Side-chain changes in a nanobody against an HPt domain-containing protein

The target is an HPt domain-containing protein from Alphaproteobacteria, or possibly one domain of it: MRVGCLVSQTMTDSPEIDFDHLNRYVGGDADLTREVFGLFRNQVEMWGRGLRADSDDEVWSSVAHSLKGSARAVGAMELANLCEGAETLIGDDRRPGAREVAVEKLEHRISQVLDEIARWEYKDDMRRLKSQ

The starting binder is a nanobody of 116 residues: EVQLVESGGGLVQAGGSLGLSCSASGLITSSNRMGWYRQAPGKQREFVARILLSVFIRYADTVKGRFTISRDNAKNTVYLQMNSLKPEDTAVYYCSSERGSGVIYWGQGTLVTVSS

A model of the two together, with the target as the first chain:
Amino acid sequence: MRVGCLVSQTMTDSPEIDFDHLNRYVGGDADLTREVFGLFRNQVEMWGRGLRADSDDEVWSSVAHSLKGSARAVGAMELANLCEGAETLIGDDRRPGAREVAVEKLEHRISQVLDEIARWEYKDDMRRLKSQ
Amino acid sequence: EVQLVESGGGLVQAGGSLGLSCSASGLITSSNRMGWYRQAPGKQREFVARILLSVFIRYADTVKGRFTISRDNAKNTVYLQMNSLKPEDTAVYYCSSERGSGVIYWGQGTLVTVSS
């Protein structure tokens, strides 16, 4: 049986953000949710500056670790998993080309998370206009 | 809805420089991946450069070291500084805005002609 709202799309609101996780902290408060999303954007911009394949190991590991925490805070669990994998690409585990691939994957996933946030903010904007 | 307007195209001598800009309007955020593509006569549109936020930057190999992409989030504007221009850089340059969903918006294009 397949429902008209496709099983995949009805099973979750979004594959990028786990809103059940996020709502444990924000309680469905739209203003607090916007603040958390704004903080996430700022953290990605700040830590993303150090997410370069040629960074030394300590910078790379620290940035990946910080981005992992930022991702978990907004419920972006797949992004956090990518950060965790990237975090290990130091020392003997720093294979040629691995960081370049990791950066590409992280950038792509970040773009998807940011788009999910933008869609949420647009819907919230529309809800506020409608209630006026 | 996103509207993109390129400017700065023109005629320039080989070896010269030219700066392009792209003003974005409508429902666009710093979250959109902005980019530049180009299309020479009789050829397919090809990637030139892209930027996400102000930190994730990529270039086509053919322009790396000569072109620089940047953006001003306060003005919703993305720039392409083109140095050491060659006749093969002659093309219509298109600004793009890509959402994480994969939806891409295009500008109307601006013509750059590099004479030998």

The site lies on a helical surface of the target, and the binder reaches it mainly through CDR2, the second of its three recognition loops. Binder residues Leu52, Leu53, Val55 and Phe56 cover a patch that includes target Val44, Ile110 and Leu114, while Arg50, Ser54 and Arg58 engage nearby target glutamates. From CDR1, Leu27 rests on target Tyr122 and Ser31 on target Leu114. From CDR3, Arg99 forms a salt bridge with target Asp115 but also lies near the like charge of target Arg119.

Residues are numbered sequentially rather than by an antibody scheme. Each trial makes a change in the best design so far, called the parent. All structures and outcomes here are computed predictions, and none has been tested by experiment.

Trial 1 makes the change T29S in CDR1, where Thr29 only grazes target Ala118. The binder with T29S is predicted to outbind the parent. Ser29 keeps the hydroxyl group, lacks the methyl group and makes the same glancing contact, so the contacts do not explain the gain. The change is kept, and this variant becomes the parent.

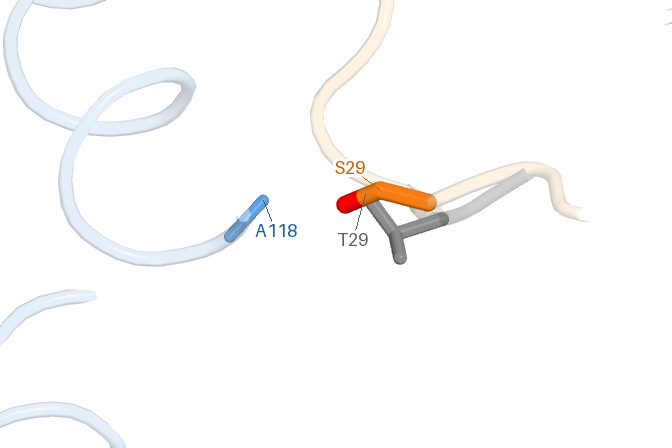
The T29S change beside target Ala118, with the old side chain in gray, the new one in orange and the target in blue. The close-ups each come from a single predicted structure, whose polar contacts are dashed; some don't hold up in repeat predictions, and the text doesn't count them.

Trial 2 introduces L52N in CDR2, replacing a leucine that lies against target Ser111. Set against the parent, the variant is predicted to bind far more weakly, and it cannot be placed on the target with confidence. Asparagine is close to leucine in size, but its amide needs hydrogen-bonding partners once it leaves water, and this spot may offer none. Leu52 stays.

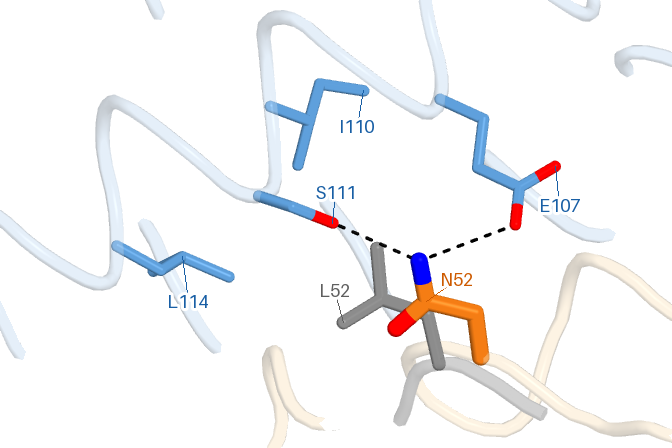
The L52N change with target Glu107, Ile110, Ser111 and Leu114.

Trial 3 tests R50T. In the parent, Arg50 of CDR2 forms salt bridges with target Glu104 and Glu107. With this change, affinity for the target is expected to fall sharply. No reliable bound arrangement emerges. Threonine is short and uncharged, so the likely cause is the loss of a positive charge able to reach those glutamates. The parent keeps Arg50.

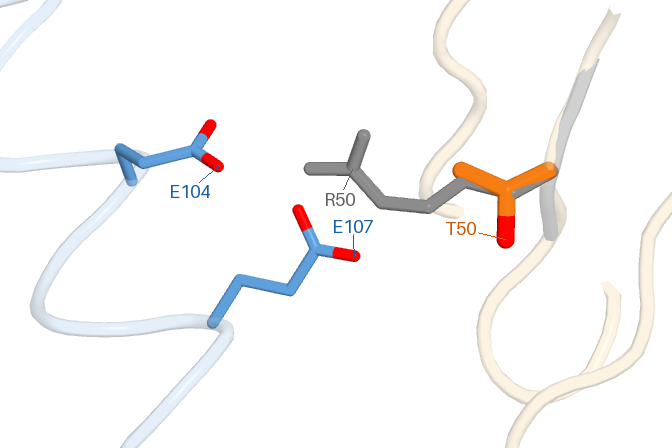
The R50T change, with the variant laid onto the parent's pose, beside target Glu104 and Glu107.

Trial 4 makes the change R58K, at a CDR2 arginine that pairs with target Glu104. The predicted effect is that binding gets much weaker, and the position of the variant on the target is uncertain. Lysine preserves the positive charge, which suggests that charge alone is not enough here. The longer reach of arginine, or the hydrogen bonds offered by its flat guanidinium group, may be what matters. The change is discarded.

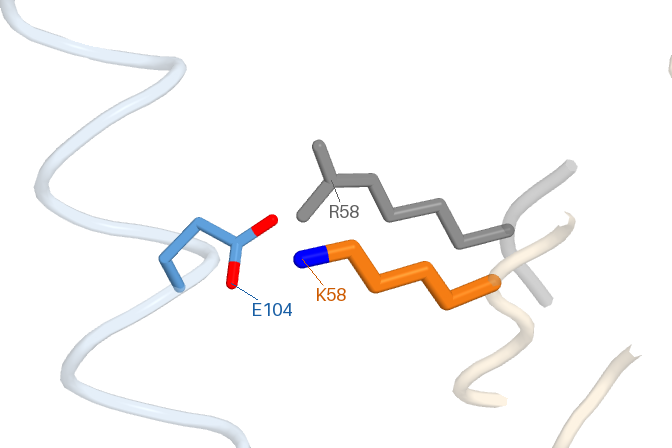
The R58K change beside target Glu104.

Trial 5 moves to CDR3 with G100F. Gly100, having no side chain, only brushes target Ser111, Gln112 and Asp115. The change pushes predicted binding upward. Phe100 lies against target Asp115, Ala118, Arg119 and Tyr122, whose spacing places them along one face of a helix. The ring probably helps by covering surface that glycine leaves bare.

The binder also settles into a different position. Its Leu27 leaves target Tyr122 and its Ser31 leaves target Leu114, while its Asn32 gains a hydrogen bond to the backbone of that leucine. Binder Arg33 gives up a salt bridge with target Glu107 for one with Asp115 and a hydrogen bond to Ser111. Some of the benefit may therefore come from the rearrangement. The parent now carries T29S+G100F.

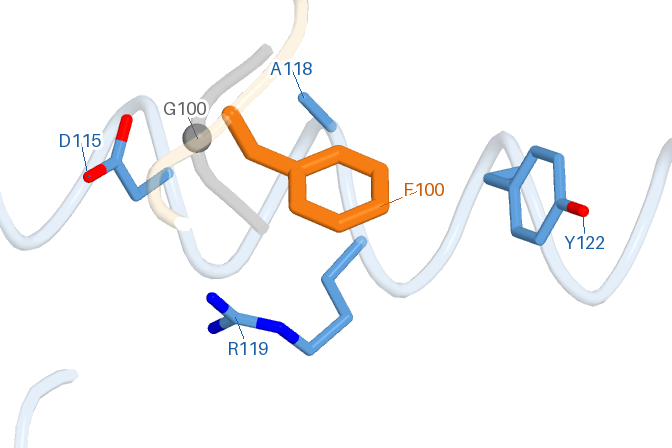
The G100F change, with the previous binder laid onto the new pose, beside target Asp115, Ala118, Arg119 and Tyr122.

Trial 6 introduces S54K in CDR2, where Ser54 forms a hydrogen bond with target Glu45. In this variant, modelled recognition of the target is far poorer than in the parent. Lys54 rests against Glu45, but the hydrogen bond is gone and no salt bridge replaces it. Opposite charges pair well only when geometry allows, and lysine is probably too long for a partner that serine already reaches. Ser54 is retained.

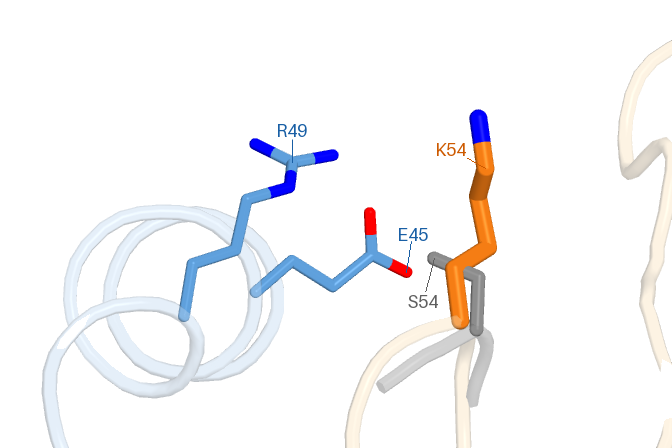
The S54K change with target Glu45 and Arg49.

Trial 7 tests L52F. In the present parent, Leu52 touches target Ser111 and Leu114. The binder with L52F is predicted to underperform the parent by a wide margin. Phe52 contacts target Glu107, Ile110 and Ser111 but not Leu114, and the binder moves. Its Asn32 and Arg33 lose the bonds acquired in trial 5, although Ser31 now meets target Ser111 and Asp115, and Arg33 pairs with target Glu104. The ring seems too bulky for the parent's arrangement. Together with L52N, this suggests that the position needs both the nonpolar character and the size of leucine, which stays.

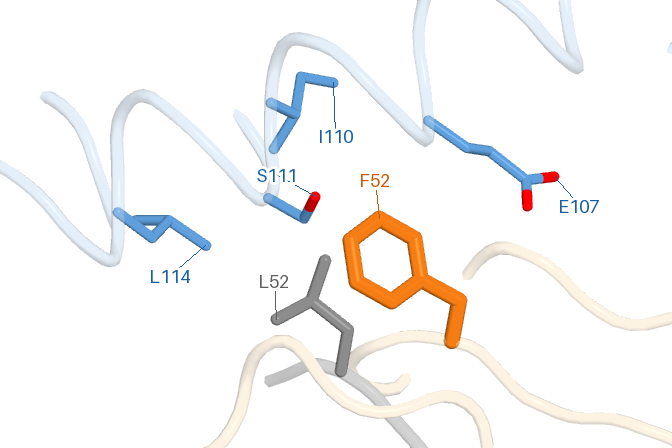
The L52F change with target Glu107, Ile110, Ser111 and Leu114.

Trial 8 makes the change V55K in CDR2, where Val55 sits against target Glu45 and Arg49. Compared with the parent, the variant is expected to bind much more weakly. It has no dependable placement on the target. Although lysine could be attracted to Glu45, it would also bring a positive charge near Arg49 and replace a compact nonpolar group with a flexible chain, and either could account for the loss. The parent is unchanged.

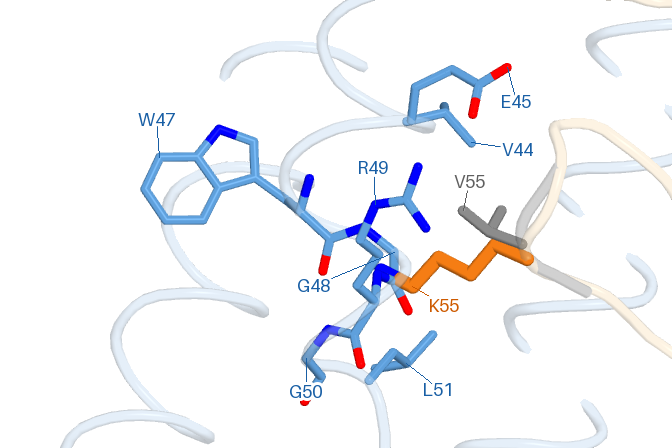
The V55K change, with the variant laid onto the parent's pose, among target residues including Val44, Glu45, Gly48 and Arg49.

Trial 9 introduces R33A in CDR1. Arg33 forms a hydrogen bond with target Ser111 and a salt bridge with target Asp115. With alanine here, computed affinity decreases steeply. Ala33 makes no lasting contact, and the binder shifts, so that Asn32 loses its bond to the target backbone and Phe56 leaves target Gly48 and Leu51. New contacts from binder Leu27 to target Asp125 and Leu129, and from binder Ser29 to target Glu121, do not compensate. Arg33 appears to hold the binder in register, and it is kept.

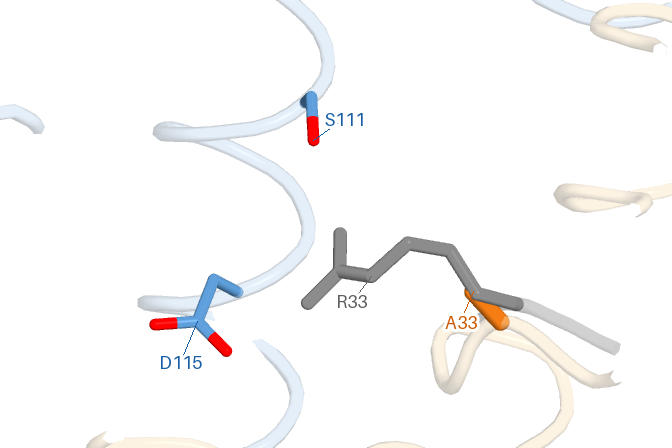
The R33A change beside target Ser111 and Asp115.

Trial 10 tests S101G in CDR3, where the backbone of Ser101 forms a hydrogen bond with target Asp115. The expected effect is weaker binding. Gly101 has no consistent contact with the target. Glycine has the backbone groups needed for the same bond, so the effect is probably indirect: a more flexible loop may no longer hold them in place. Ser101 remains.

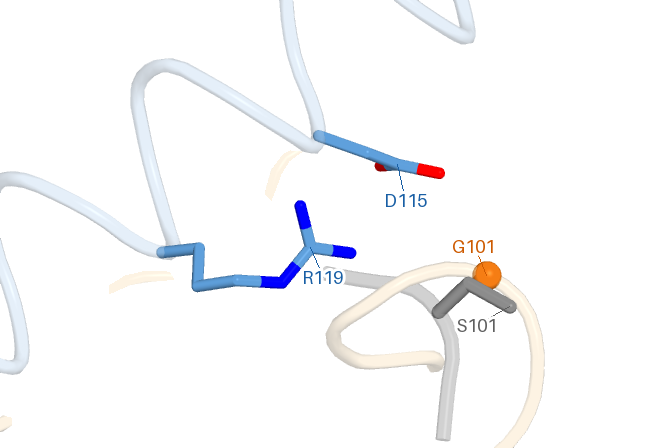
The S101G change beside target Asp115 and Arg119.

Trial 11 makes the change F100L, at the ring that spans target Asp115, Ala118, Arg119 and Tyr122. The change drives predicted binding sharply downward. Leu100 retains only the contact with Arg119, and the binder changes position. Since phenylalanine does better than both glycine and leucine, the position seems to reward a broad, flat surface more than nonpolar character alone. Phe100 stays.

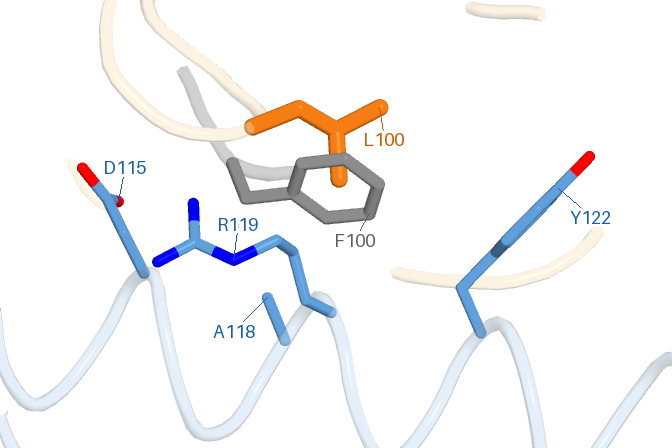
The F100L change with target Asp115, Ala118, Arg119 and Tyr122.

Trial 12 introduces V55Y, replacing the valine that lies against target Glu45 and Arg49. Recognition of the target is predicted to be much poorer in this variant than in the parent. Tyr55 keeps those neighbours, touches target Gly48 and forms a hydrogen bond to the backbone of target Val44. However, the binder is displaced, separating its Leu52 from target Leu114 and its Phe56 from target Val44 and Gly48. The larger side chain apparently gains its own contacts at the expense of more valuable ones nearby. Val55 is retained.

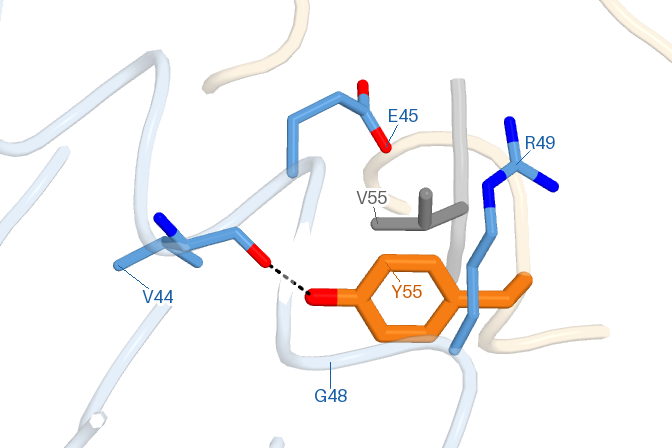
The V55Y change with target Val44, Glu45, Gly48 and Arg49.

Trial 13 tests R33F, at the arginine that bonds to target Ser111 and Asp115. The binder with R33F is predicted to fall far short of the parent, and no trustworthy model of its complex is obtained. Phenylalanine supplies bulk but neither a charge nor a side-chain hydrogen-bond donor. As both alanine and phenylalanine fare badly, the polar tip of arginine is probably what counts. The change is not kept.

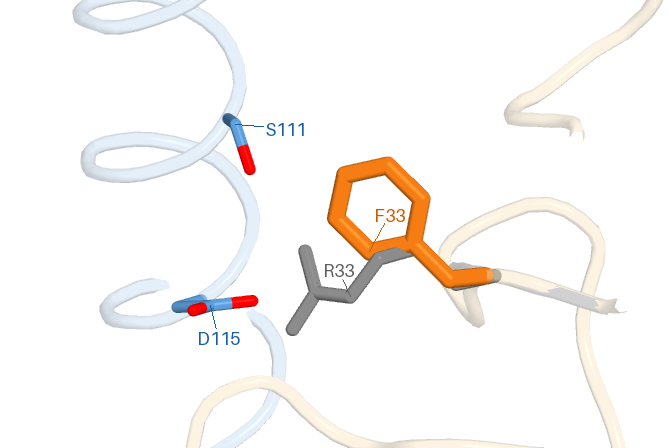
The R33F change, with the variant laid onto the parent's pose, beside target Ser111 and Asp115.

Trial 14 makes the change F56K in CDR2. Phe56 sits among target Val44, Gly48, Leu51, Glu107 and Ile110. Relative to the parent, the variant is computed to bind far more weakly, and how it would sit on the target is unclear. The absence of a side chain at Gly48 probably leaves a hollow with largely nonpolar walls. Burying a charge there would be costly, even with Glu107 nearby. Phe56 stays.

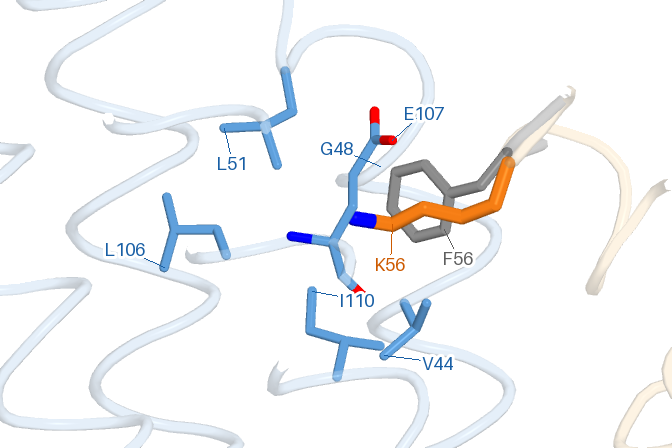
The F56K change, with the variant laid onto the parent's pose, among target Val44, Gly48, Leu51, Leu106, Glu107 and Ile110.

Trial 15 introduces F56G, removing the same ring from its place among target Val44, Gly48, Leu51, Glu107 and Ile110. With this change, affinity is predicted to decrease greatly, and again no convincing bound position is found. Glycine adds no charge, so the simplest reading of both changes at this position is that the ring's own packing is needed. The parent is retained.

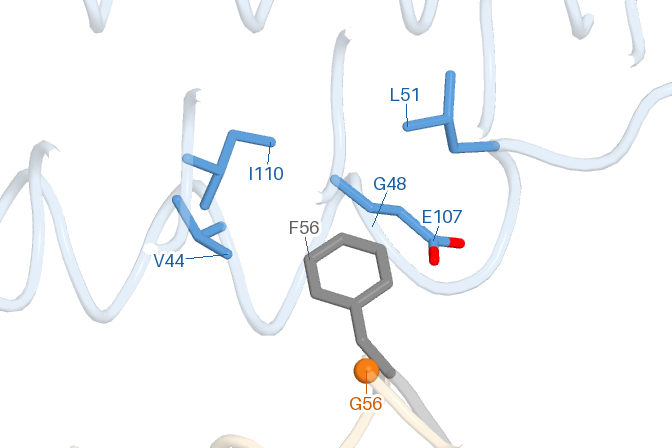
The F56G change, with the variant laid onto the parent's pose, among target Val44, Gly48, Leu51, Glu107 and Ile110.

The best design overall carries T29S+G100F. It is predicted to bind far better than the starting nanobody, although confidence in its modelled interface is only moderate.

Its sequence is: EVQLVESGGGLVQAGGSLGLSCSASGLISSSNRMGWYRQAPGKQREFVARILLSVFIRYADTVKGRFTISRDNAKNTVYLQMNSLKPEDTAVYYCSSERFSGVIYWGQGTLVTVSS

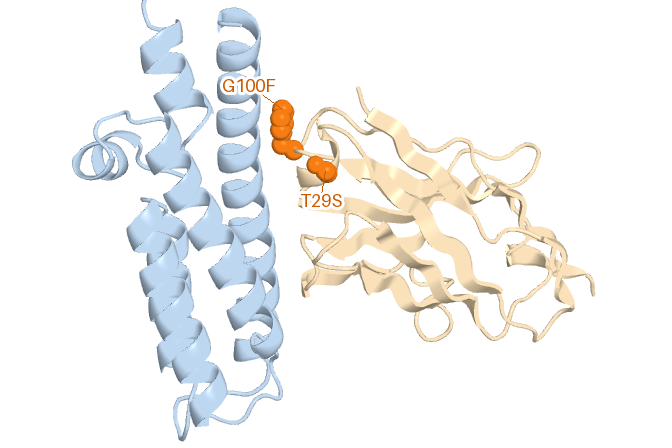
The whole final complex, with the target in pale blue, the binder in pale orange and the side chains changed by T29S+G100F as orange spheres.

Against this target, the predictions favor a binder with an aromatic anchor in each of CDR2 and CDR3. Binder Phe56 occupies the largely nonpolar patch around target Gly48, and binder Phe100 lies along the target helix from Asp115 to Tyr122. Aliphatic side chains of modest size complete the packing, with leucine favored at position 52 and valine at 55. Binder Leu53 also packs here, though no trial varies it. Serine is preferred to threonine at position 29, for no evident reason.

Around this core, the predictions favor polar groups of the right length to meet the target's acidic residues. Binder Arg33 pairs with target Asp115, supported by Asn32 and the backbone of Ser101, and binder Ser54 bonds to target Glu45. In the final model, binder Arg58 pairs with target Glu107, and the untested Arg99 with target Asp125. Arginine is favored at positions 50 and 58, although both comparisons come before the shift in trial 5, and Arg50 is not among the final contacts. The changes to avoid are those that replace arginine at 33, 50 or 58, remove either aromatic anchor, put polar side chains or large rings at 52 or 55, lengthen Ser54 to lysine, or introduce glycine at 101.